Biochemist: A glutamate on one of the target's helices meets both CDR1 and CDR2 of our starting nanobody. The target is the lichenan-specific phosphotransferase enzyme IIB component from Lactobacillales.

Its sequence is: MTKTIILACVGGLTTSMLVERINEVIHRDQLDYSFYSIGITGMNNLKNIDVLLLSPQLAYLEEKAKASLQVPVAVISDEDFELMRGEEVLRQAEVLMD

The nanobody starts as: EVQLVESGGGVVQPGGSLRLSCAASGFTISEHFMYWYRQAAGIERELIASILRRGATDYVDSVKGRFTISRDNSENTMYLQMNSLRAEDTGLYYCATRADIRGERRYVWGQGTLVTVSS

Predicted complex (target, then binder):
């Protein structure tokens, strides 16, 4: 089954570049993932997902998300986010789904 | 000891402007992601703006084009310039950062400064 990975974020250039890096890794390695990013309001309608990652700006929502969802939730580190470490972020999702 | 103190809140007319300040002590603000949040009565605290260590800024849609986050590293102070204020901007404004405290990644919050937009 294809695993669905969601990144919740605020938007902006850093977010867009990180998303692009993650998509490049998925394509390069031919990984069977469905990946997309959402804004804060999109978090209210999540269903049929396997893991939720939060950008650092949204860390204040981590506990609420964990309480309302039945899937793993984690916050991306400041370093992985700011340096656009798409491979590290994807690995974090993979560990959580395993 | 890490501490944040907000100031600059007040009562302002719709369409007006305010500049909030966040004085930081116990750490260097340019080495942290810094945030502004606000909380209106009966509503959960919400992120409104952030500034990253390398200076990149992000805003939620409701304040884009009206609010500007900035910092003065020599004064170890972050700012929020709020223009074209609306009644919906009324609330308690907090600055914040995240830090490792005894092995736990925790928020450090200021006590907040009140902004009231009313005629």
């Amino acid at each position: 089954m294809t695993k669905t990975i969601i990144l919740a974020c605020v938007g902006g250039l850093t977010t867009s570049m990180l998303v692009e890096r993650i998509n490049e890794v998925i394509h390069r390695d031919q990984l069977d993932y469905s990946f997309y990013s959402i804004g804060i309001t999109g978090m209210n309608n999540l269903k049929n997902i396997d893991v939720l990652l939060l950008s650092p700006q949204l860390a204040y929502l981590e506990e609420k998300a964990k309480a309302s969802l039945q899937v793993p939730v984690a916050v991306i580190s400041d370093e992985d986010f700011e340096l656009m470490r798409g491979e590290e972020v994807l690995r974090q999702a993979e560990v959580l789904m395993d | 000891e890490v501490q944040l103190v907000e100031s600059g809140g007040g009562v302002v007319q719709p369409g007006g402007s305010l500049r909030l300040s966040c004085a930081a002590s116990g750490f260097t603000i340019s080495e942290h992601f810094m945030y502004w949040y606000r909380q209106a009565a009966g509503i959960e605290r919400e992120l409104i703006a952030s500034i990253l260590r390398r200076g990149a800024t992000d805003y939620v849609d409701s304040v884009k084009g009206r609010f500007t986050i900035s910092r003065d590293n020599s004064e170890n102070t972050m700012y929020l310039q709020m223009n074209s204020l609306r009644a919906e901007d009324t609330g308690l404004y907090y600055c914040a950062t995240r830090a490792d405290i005894r092995g736990e990644r925790r928020y450090v919050w200021g006590q907040g400064t009140l902004v009231t937009v009313s005629s």

Structural biologist: That glutamate is E82, numbering each chain sequentially rather than by an antibody scheme. All the structures and binding outcomes here are computed estimates, with no measurements behind them.

Biochemist: Take F33K+D58F in the binder. F33 lies against the target's P56, D78, F81 and E82, and D58 hydrogen-bonds to its Q57.

Structural biologist: Predicted affinity is far lower, and no reliable pose emerges. Losing the broad aromatic contact could explain that, but either substitution may be responsible.

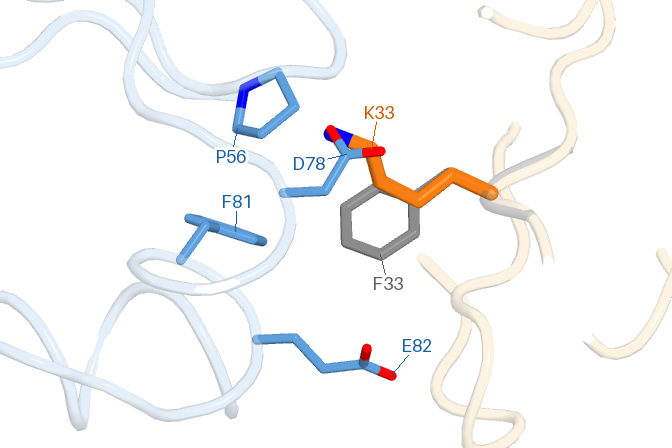
F33K overlaid on the parent's pose, with the old side chain gray, the new one orange and target residues P56, D78, F81 and E82 blue. In every panel, a dashed line is a polar contact in that particular model; the description keeps to bonds found in a majority of the models.

Biochemist: What about Y35R+L52S? Y35 rests on the target's Q57, and L52 on its T14, F81 and E82.

Structural biologist: This is a much poorer predicted binder. With no dependable pose, I can't separate the two effects. The starting design remains the parent.

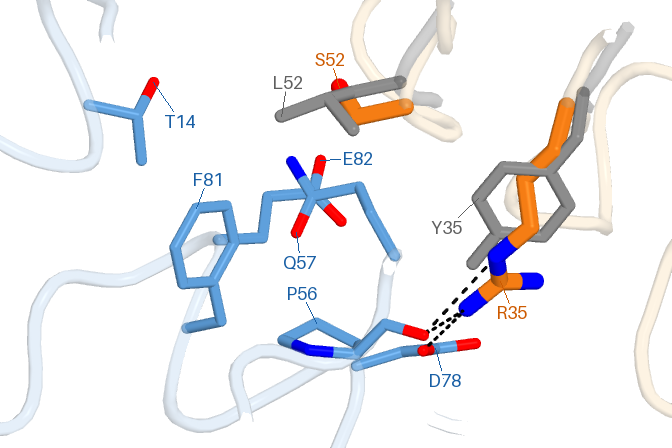
Y35R+L52S, with target residues T14, Q57, F81 and E82.

Biochemist: And L52T+R54L? R54, also in CDR2, leans on the target's E82 and has a backbone hydrogen bond to it.

Structural biologist: The modelled interface improves, and this mutant becomes the parent. T52 only grazes the target's F81 and E82, L54 still rests on E82, and the binder's R53 loses its backbone bond there. A smaller residue at 52 may ease crowding, though neither substitution can take sole credit.

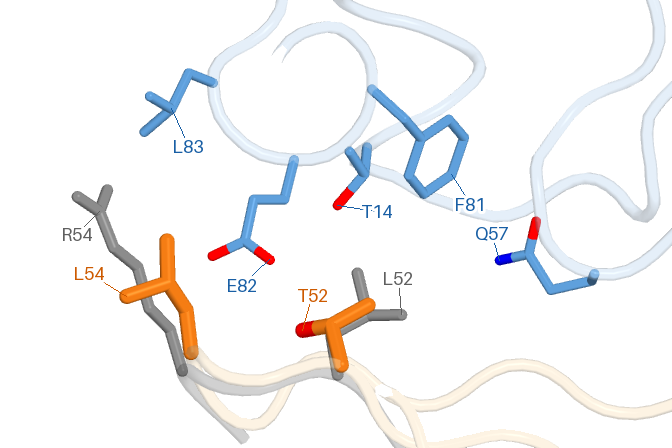
L52T+R54L, with target residues T14, F81, E82 and L83.

Biochemist: Suppose F33N alone replaces the ring lying across the target's P56 and F81.

Structural biologist: Predicted affinity is much lower, with no trustworthy pose. A small polar amide probably can't replace the flat nonpolar face that suits proline and phenylalanine. F33 stays.

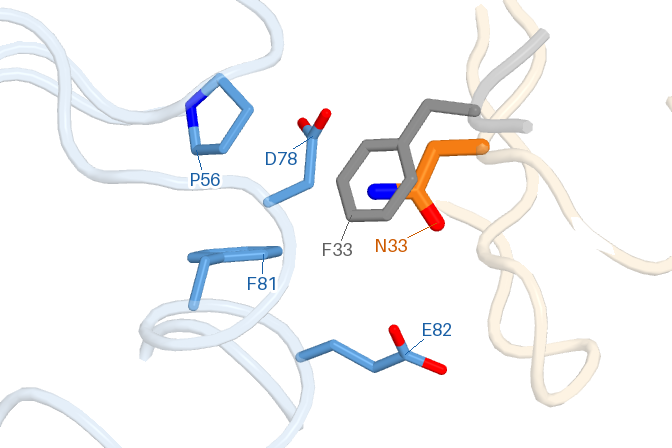
F33N, with target residues P56, D78, F81 and E82.

Biochemist: The binder's S50 just brushes the target's Q57. What does S50K do?

Structural biologist: It gives a poorer predicted binder. The nanobody docks differently, with K50 against the target's V95 and hydrogen-bonded to the backbone of V95 and M97. I infer that lysine fits badly in the original interface.

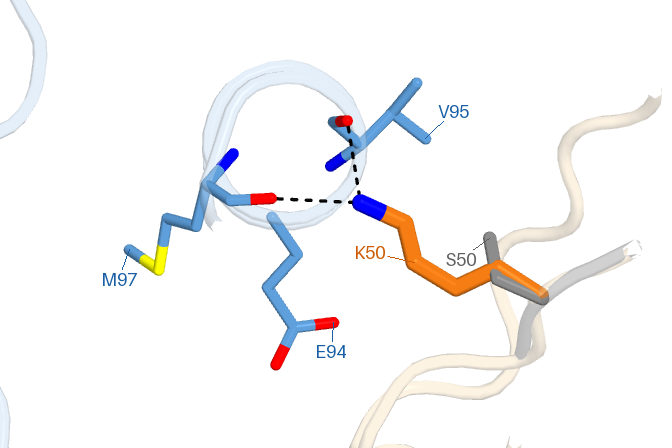
S50K, with the parent overlaid on the new pose near target residues E94, V95 and M97.

Biochemist: L54 sits against the target's E82. How does L54Y fare?

Structural biologist: The modelled interface deteriorates, so L54 is kept. Yet tyrosine also reaches the target's L83, and both Y54 and R53 gain backbone hydrogen bonds to E82. The contacts don't explain the loss.

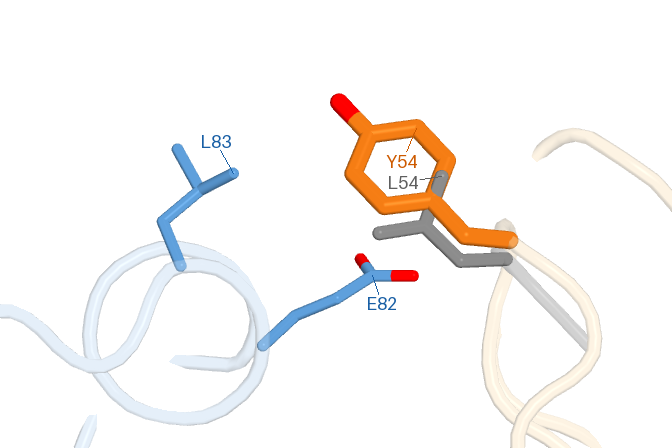
L54Y, with target residues E82 and L83.

Biochemist: Consider S50K+R105K, changing the serine near the target's Q57 and a CDR3 arginine salt-bridged to its D78.

Structural biologist: Predicted affinity is far lower than the parent's. K50 again meets the target's V95 and M97 in an altered pose, while K105 scarcely reaches its M1. The drop exceeds that for S50K alone, suggesting R105K adds a cost, though the changed pose obscures why.

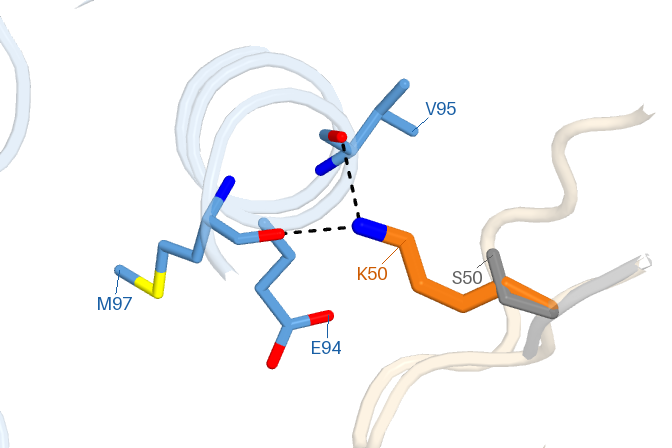
S50K in the double mutant, with the parent overlaid on the new pose near target residues E94, V95 and M97.

Biochemist: Also in CDR3, R98 lies against the target's A59. What happens with R98A?

Structural biologist: Predicted affinity is about the same, and the parent stands. A98 makes only a glancing contact with the target's D78. The binder's R105 now covers A59, and T52 and R53 gain hydrogen bonds to E82, which may compensate.

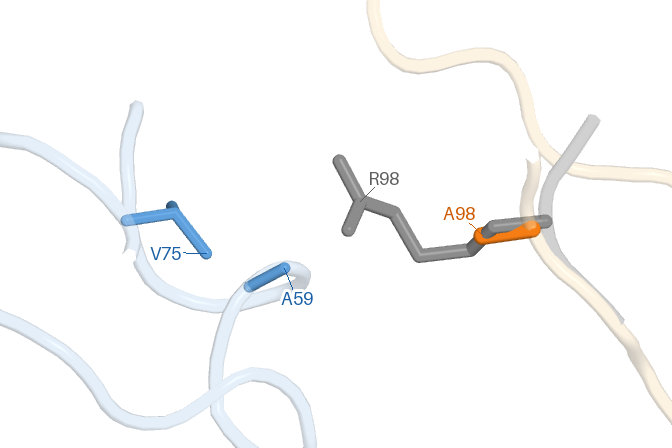
R98A, with target residues A59 and V75.

Biochemist: D58 in CDR2 touches the target's V10 and hydrogen-bonds to its Q57. What about D58E?

Structural biologist: That is a better predicted binder, and the new parent. E58 lies along the target's V10, G11 and G12, bonds to both backbone and side chain of T15, and keeps the Q57 bond. The binder's S50 and R53 gain bonds to Q57 and E82, respectively. The extra methylene probably brings the carboxylate within reach of the place where this glycine-rich loop enters a helix, an arrangement that typically exposes hydrogen-bond donors.

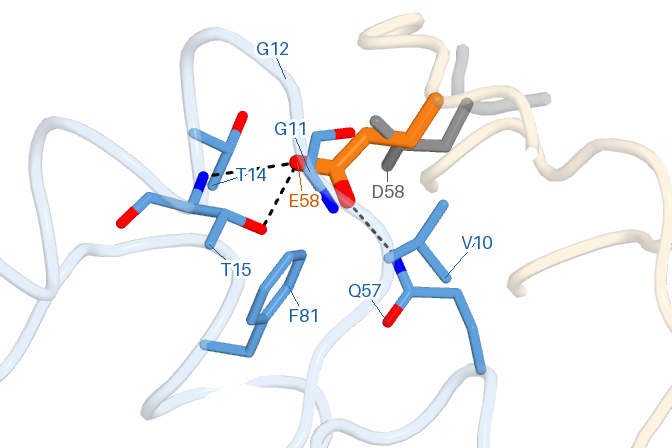
D58E, with target residues V10, G11, G12, T15 and Q57.

Biochemist: Back in CDR1, Y35 rests on the target's Q57. How about Y35N?

Structural biologist: Predicted affinity is higher, so N35 is carried forward. It hardly contacts Q57, and the binder's S50 and E58 lose their hydrogen bonds to that glutamine. However, F33 now meets Q57, framework L47 reaches the target's V10, and E58 bonds to its G11 backbone. Removing the bulky ring may let neighbouring residues settle closer.

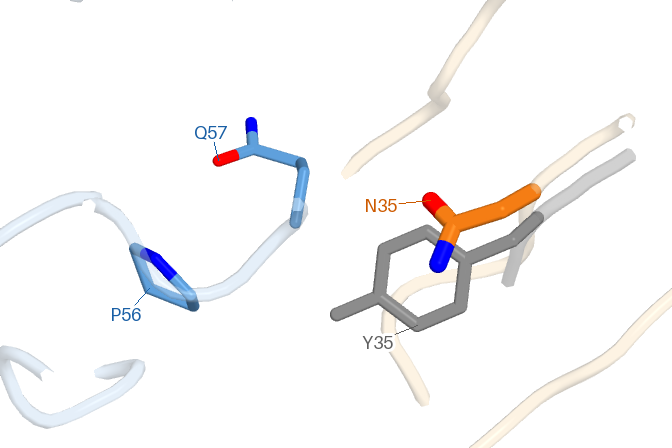
Y35N, with target residues P56 and Q57.

Biochemist: Now R98G+Y107L. In this parent, R98 touches the target's A59 and forms a salt bridge with D78. Y107 covers the target's A59 and Y60 and bonds to the Y60 backbone.

Structural biologist: The modelled interface deteriorates sharply. G98 makes only faint contacts, and L107 keeps the packing without the hydrogen bond. Despite some new contacts elsewhere, R53 loses its salt bridge to the target's E79, and E58 lets go of G11. The missing tyrosine hydroxyl or a more flexible CDR3 could each contribute.

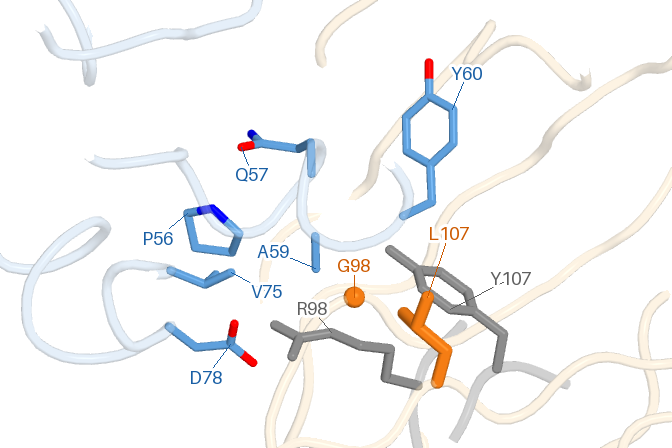
R98G+Y107L, with target residues P56, A59, Y60, V75 and D78.

Biochemist: What if that same arginine, beside the target's A59 and D78, changes alone as R98L?

Structural biologist: There is little change in predicted affinity, and R98 stays. Leucine gives up the salt bridge and only skims A59, while E58 picks up the target's F81. Together with the alanine result, this suggests the arginine is dispensable.

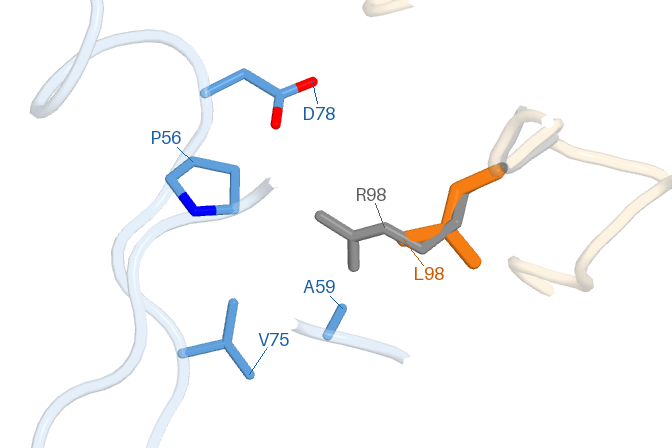
R98L, with target residues P56, A59, V75 and D78.

Biochemist: R53 lies against the target's E79 and E82, forming salt bridges with both. What does R53N give?

Structural biologist: A poorer predicted binder. N53 hardly reaches E82, and E58 loses its bond to the target's G11, although T52 gains one to E82. This acidic patch probably favors arginine's length and positive charge.

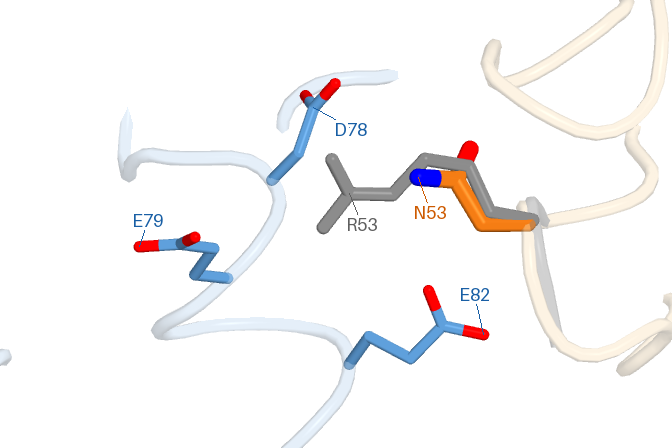
R53N, with target residues D78, E79 and E82.

Biochemist: S50 now sits against the target's Q57. And S50N?

Structural biologist: Predicted affinity is lower. N50 keeps that contact and adds a hydrogen bond, but the binder's F33 loses touch with Q57. As with lysine, the larger side chain may be hard to accommodate, so serine remains.

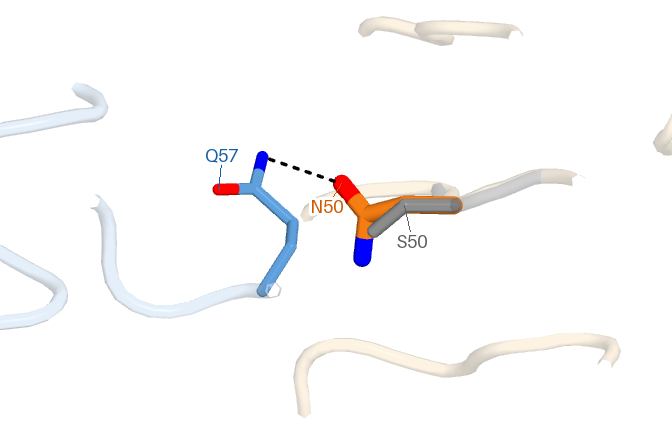
S50N, with target residue Q57.

Biochemist: Take F33L+R98T. F33 spans the target's P56, Q57, D78, F81 and E82, while R98 meets its A59 and D78.

Structural biologist: This mutant is a far poorer predicted binder. L33 retains only P56, and T98 just grazes D78. Other binder residues gain contacts with Q57, but links to the target's E79, E82 and G11 are lost. Since position 98 tolerates alanine and leucine, I suspect the missing ring, although F33L isn't isolated here.

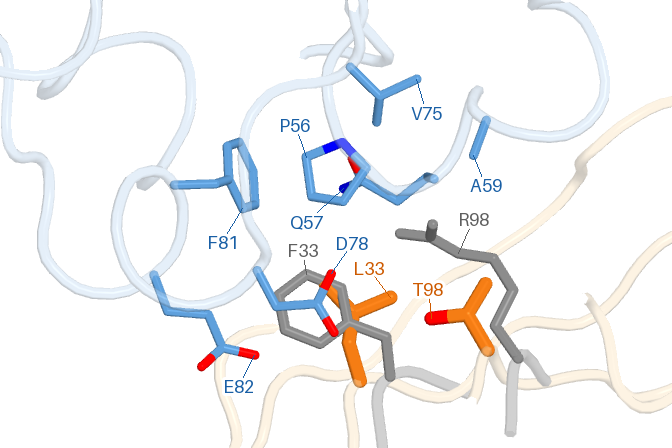
F33L+R98T, with target residues P56, Q57, A59, D78, F81 and E82.

Biochemist: E58 runs along the target's V10 to G12, hydrogen-bonding to G11 and T15. How does E58N compare?

Structural biologist: The modelled interface is about as good, and the parent keeps E58. N58 bonds to the target's V10 and G11 backbone and to T15 and Q57, while T52 settles against F81. Well-placed hydrogen bonds seem to matter more here than negative charge.

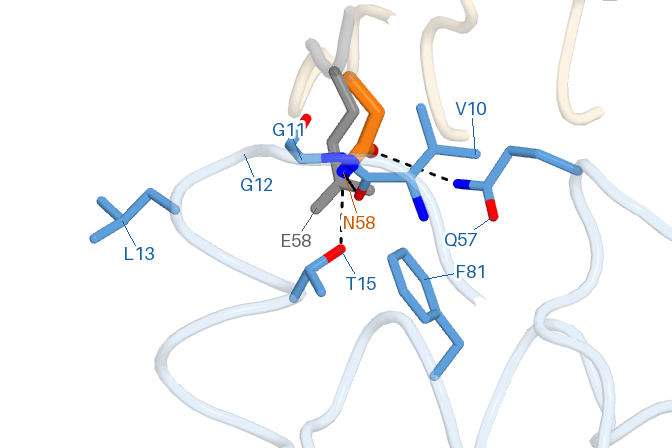
E58N, with target residues V10, G11, T15 and Q57.

Biochemist: In the parent, T52 only brushes the target's F81 and E82. What about T52F?

Structural biologist: Predicted affinity falls steeply. The ring contacts the target's T14, Q57, F81 and E82, but S50 comes off Q57, R53 loses its E79 salt bridge, and E58 leaves V10 while regaining a Q57 bond. The bulk probably pushes neighbours out of place.

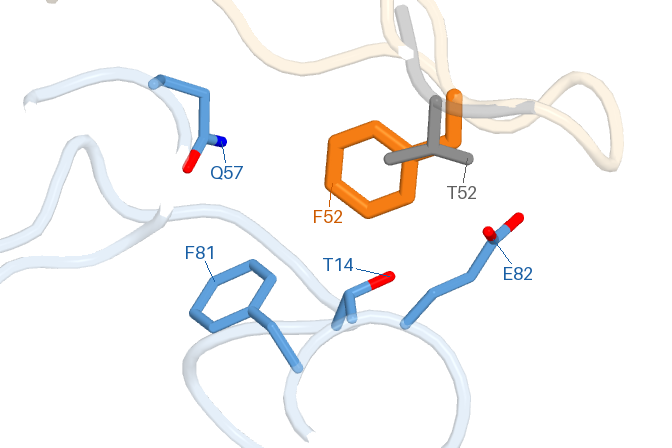
T52F, with target residues T14, Q57, F81 and E82.

Biochemist: L54 rests on the target's E82 and bonds to it through the backbone. What does L54V do?

Structural biologist: Predicted affinity holds roughly steady, so the parent is unchanged. Valine loses the packing but keeps the backbone bond, suggesting that leucine's extra reach contributes little.

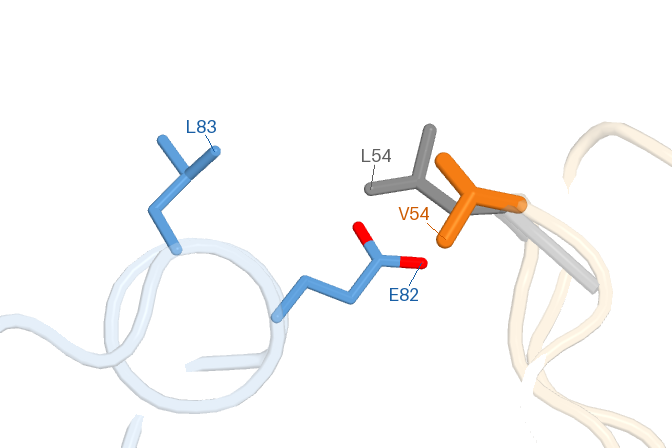
L54V, with target residues E82 and L83.

Biochemist: Which design comes out best overall?

Structural biologist: The one carrying Y35N+L52T+R54L+D58E. It is a far better predicted binder than the start, with a confidently modelled interface.

Its sequence is: EVQLVESGGGVVQPGGSLRLSCAASGFTISEHFMNWYRQAAGIERELIASITRLGATEYVDSVKGRFTISRDNSENTMYLQMNSLRAEDTGLYYCATRADIRGERRYVWGQGTLVTVSS

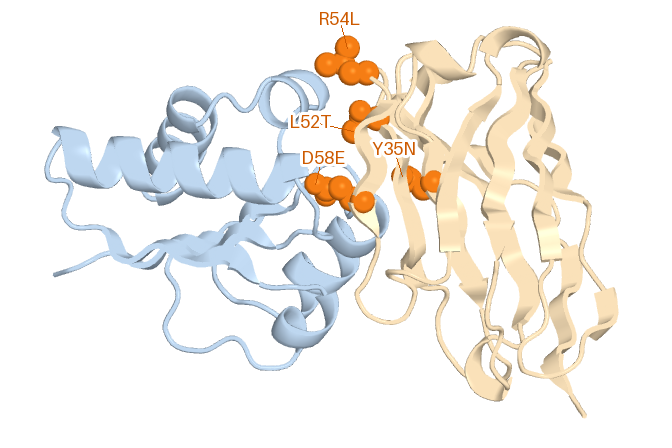
The whole final complex, with the target pale blue, the binder pale orange and the side chains of Y35N+L52T+R54L+D58E as orange spheres.

Biochemist: So what does this target want from a binder?

Structural biologist: The predictions favor phenylalanine at binder position 33, spread over the target's P56 and F81, and arginine at 53 facing its E79 and E82. At 58 they favor a polar side chain that reaches the target's G11 and T15, with glutamate and asparagine doing about equally well.

The modelled interface also has the binder's Y37, L47 and Y107 around the target's Y60, with E44 paired to the target's K64 and R105 to its D78, though no single substitution tests those. Position 98 is tolerant, and 54 does well with leucine or valine but less well with tyrosine.

Between the main contacts, the predictions favor compact residues: asparagine at 35, serine at 50 and threonine at 52. They argue against removing the ring at 33, shortening and neutralizing 53, or adding bulk at 50 or 52, even when the larger residue makes new contacts of its own.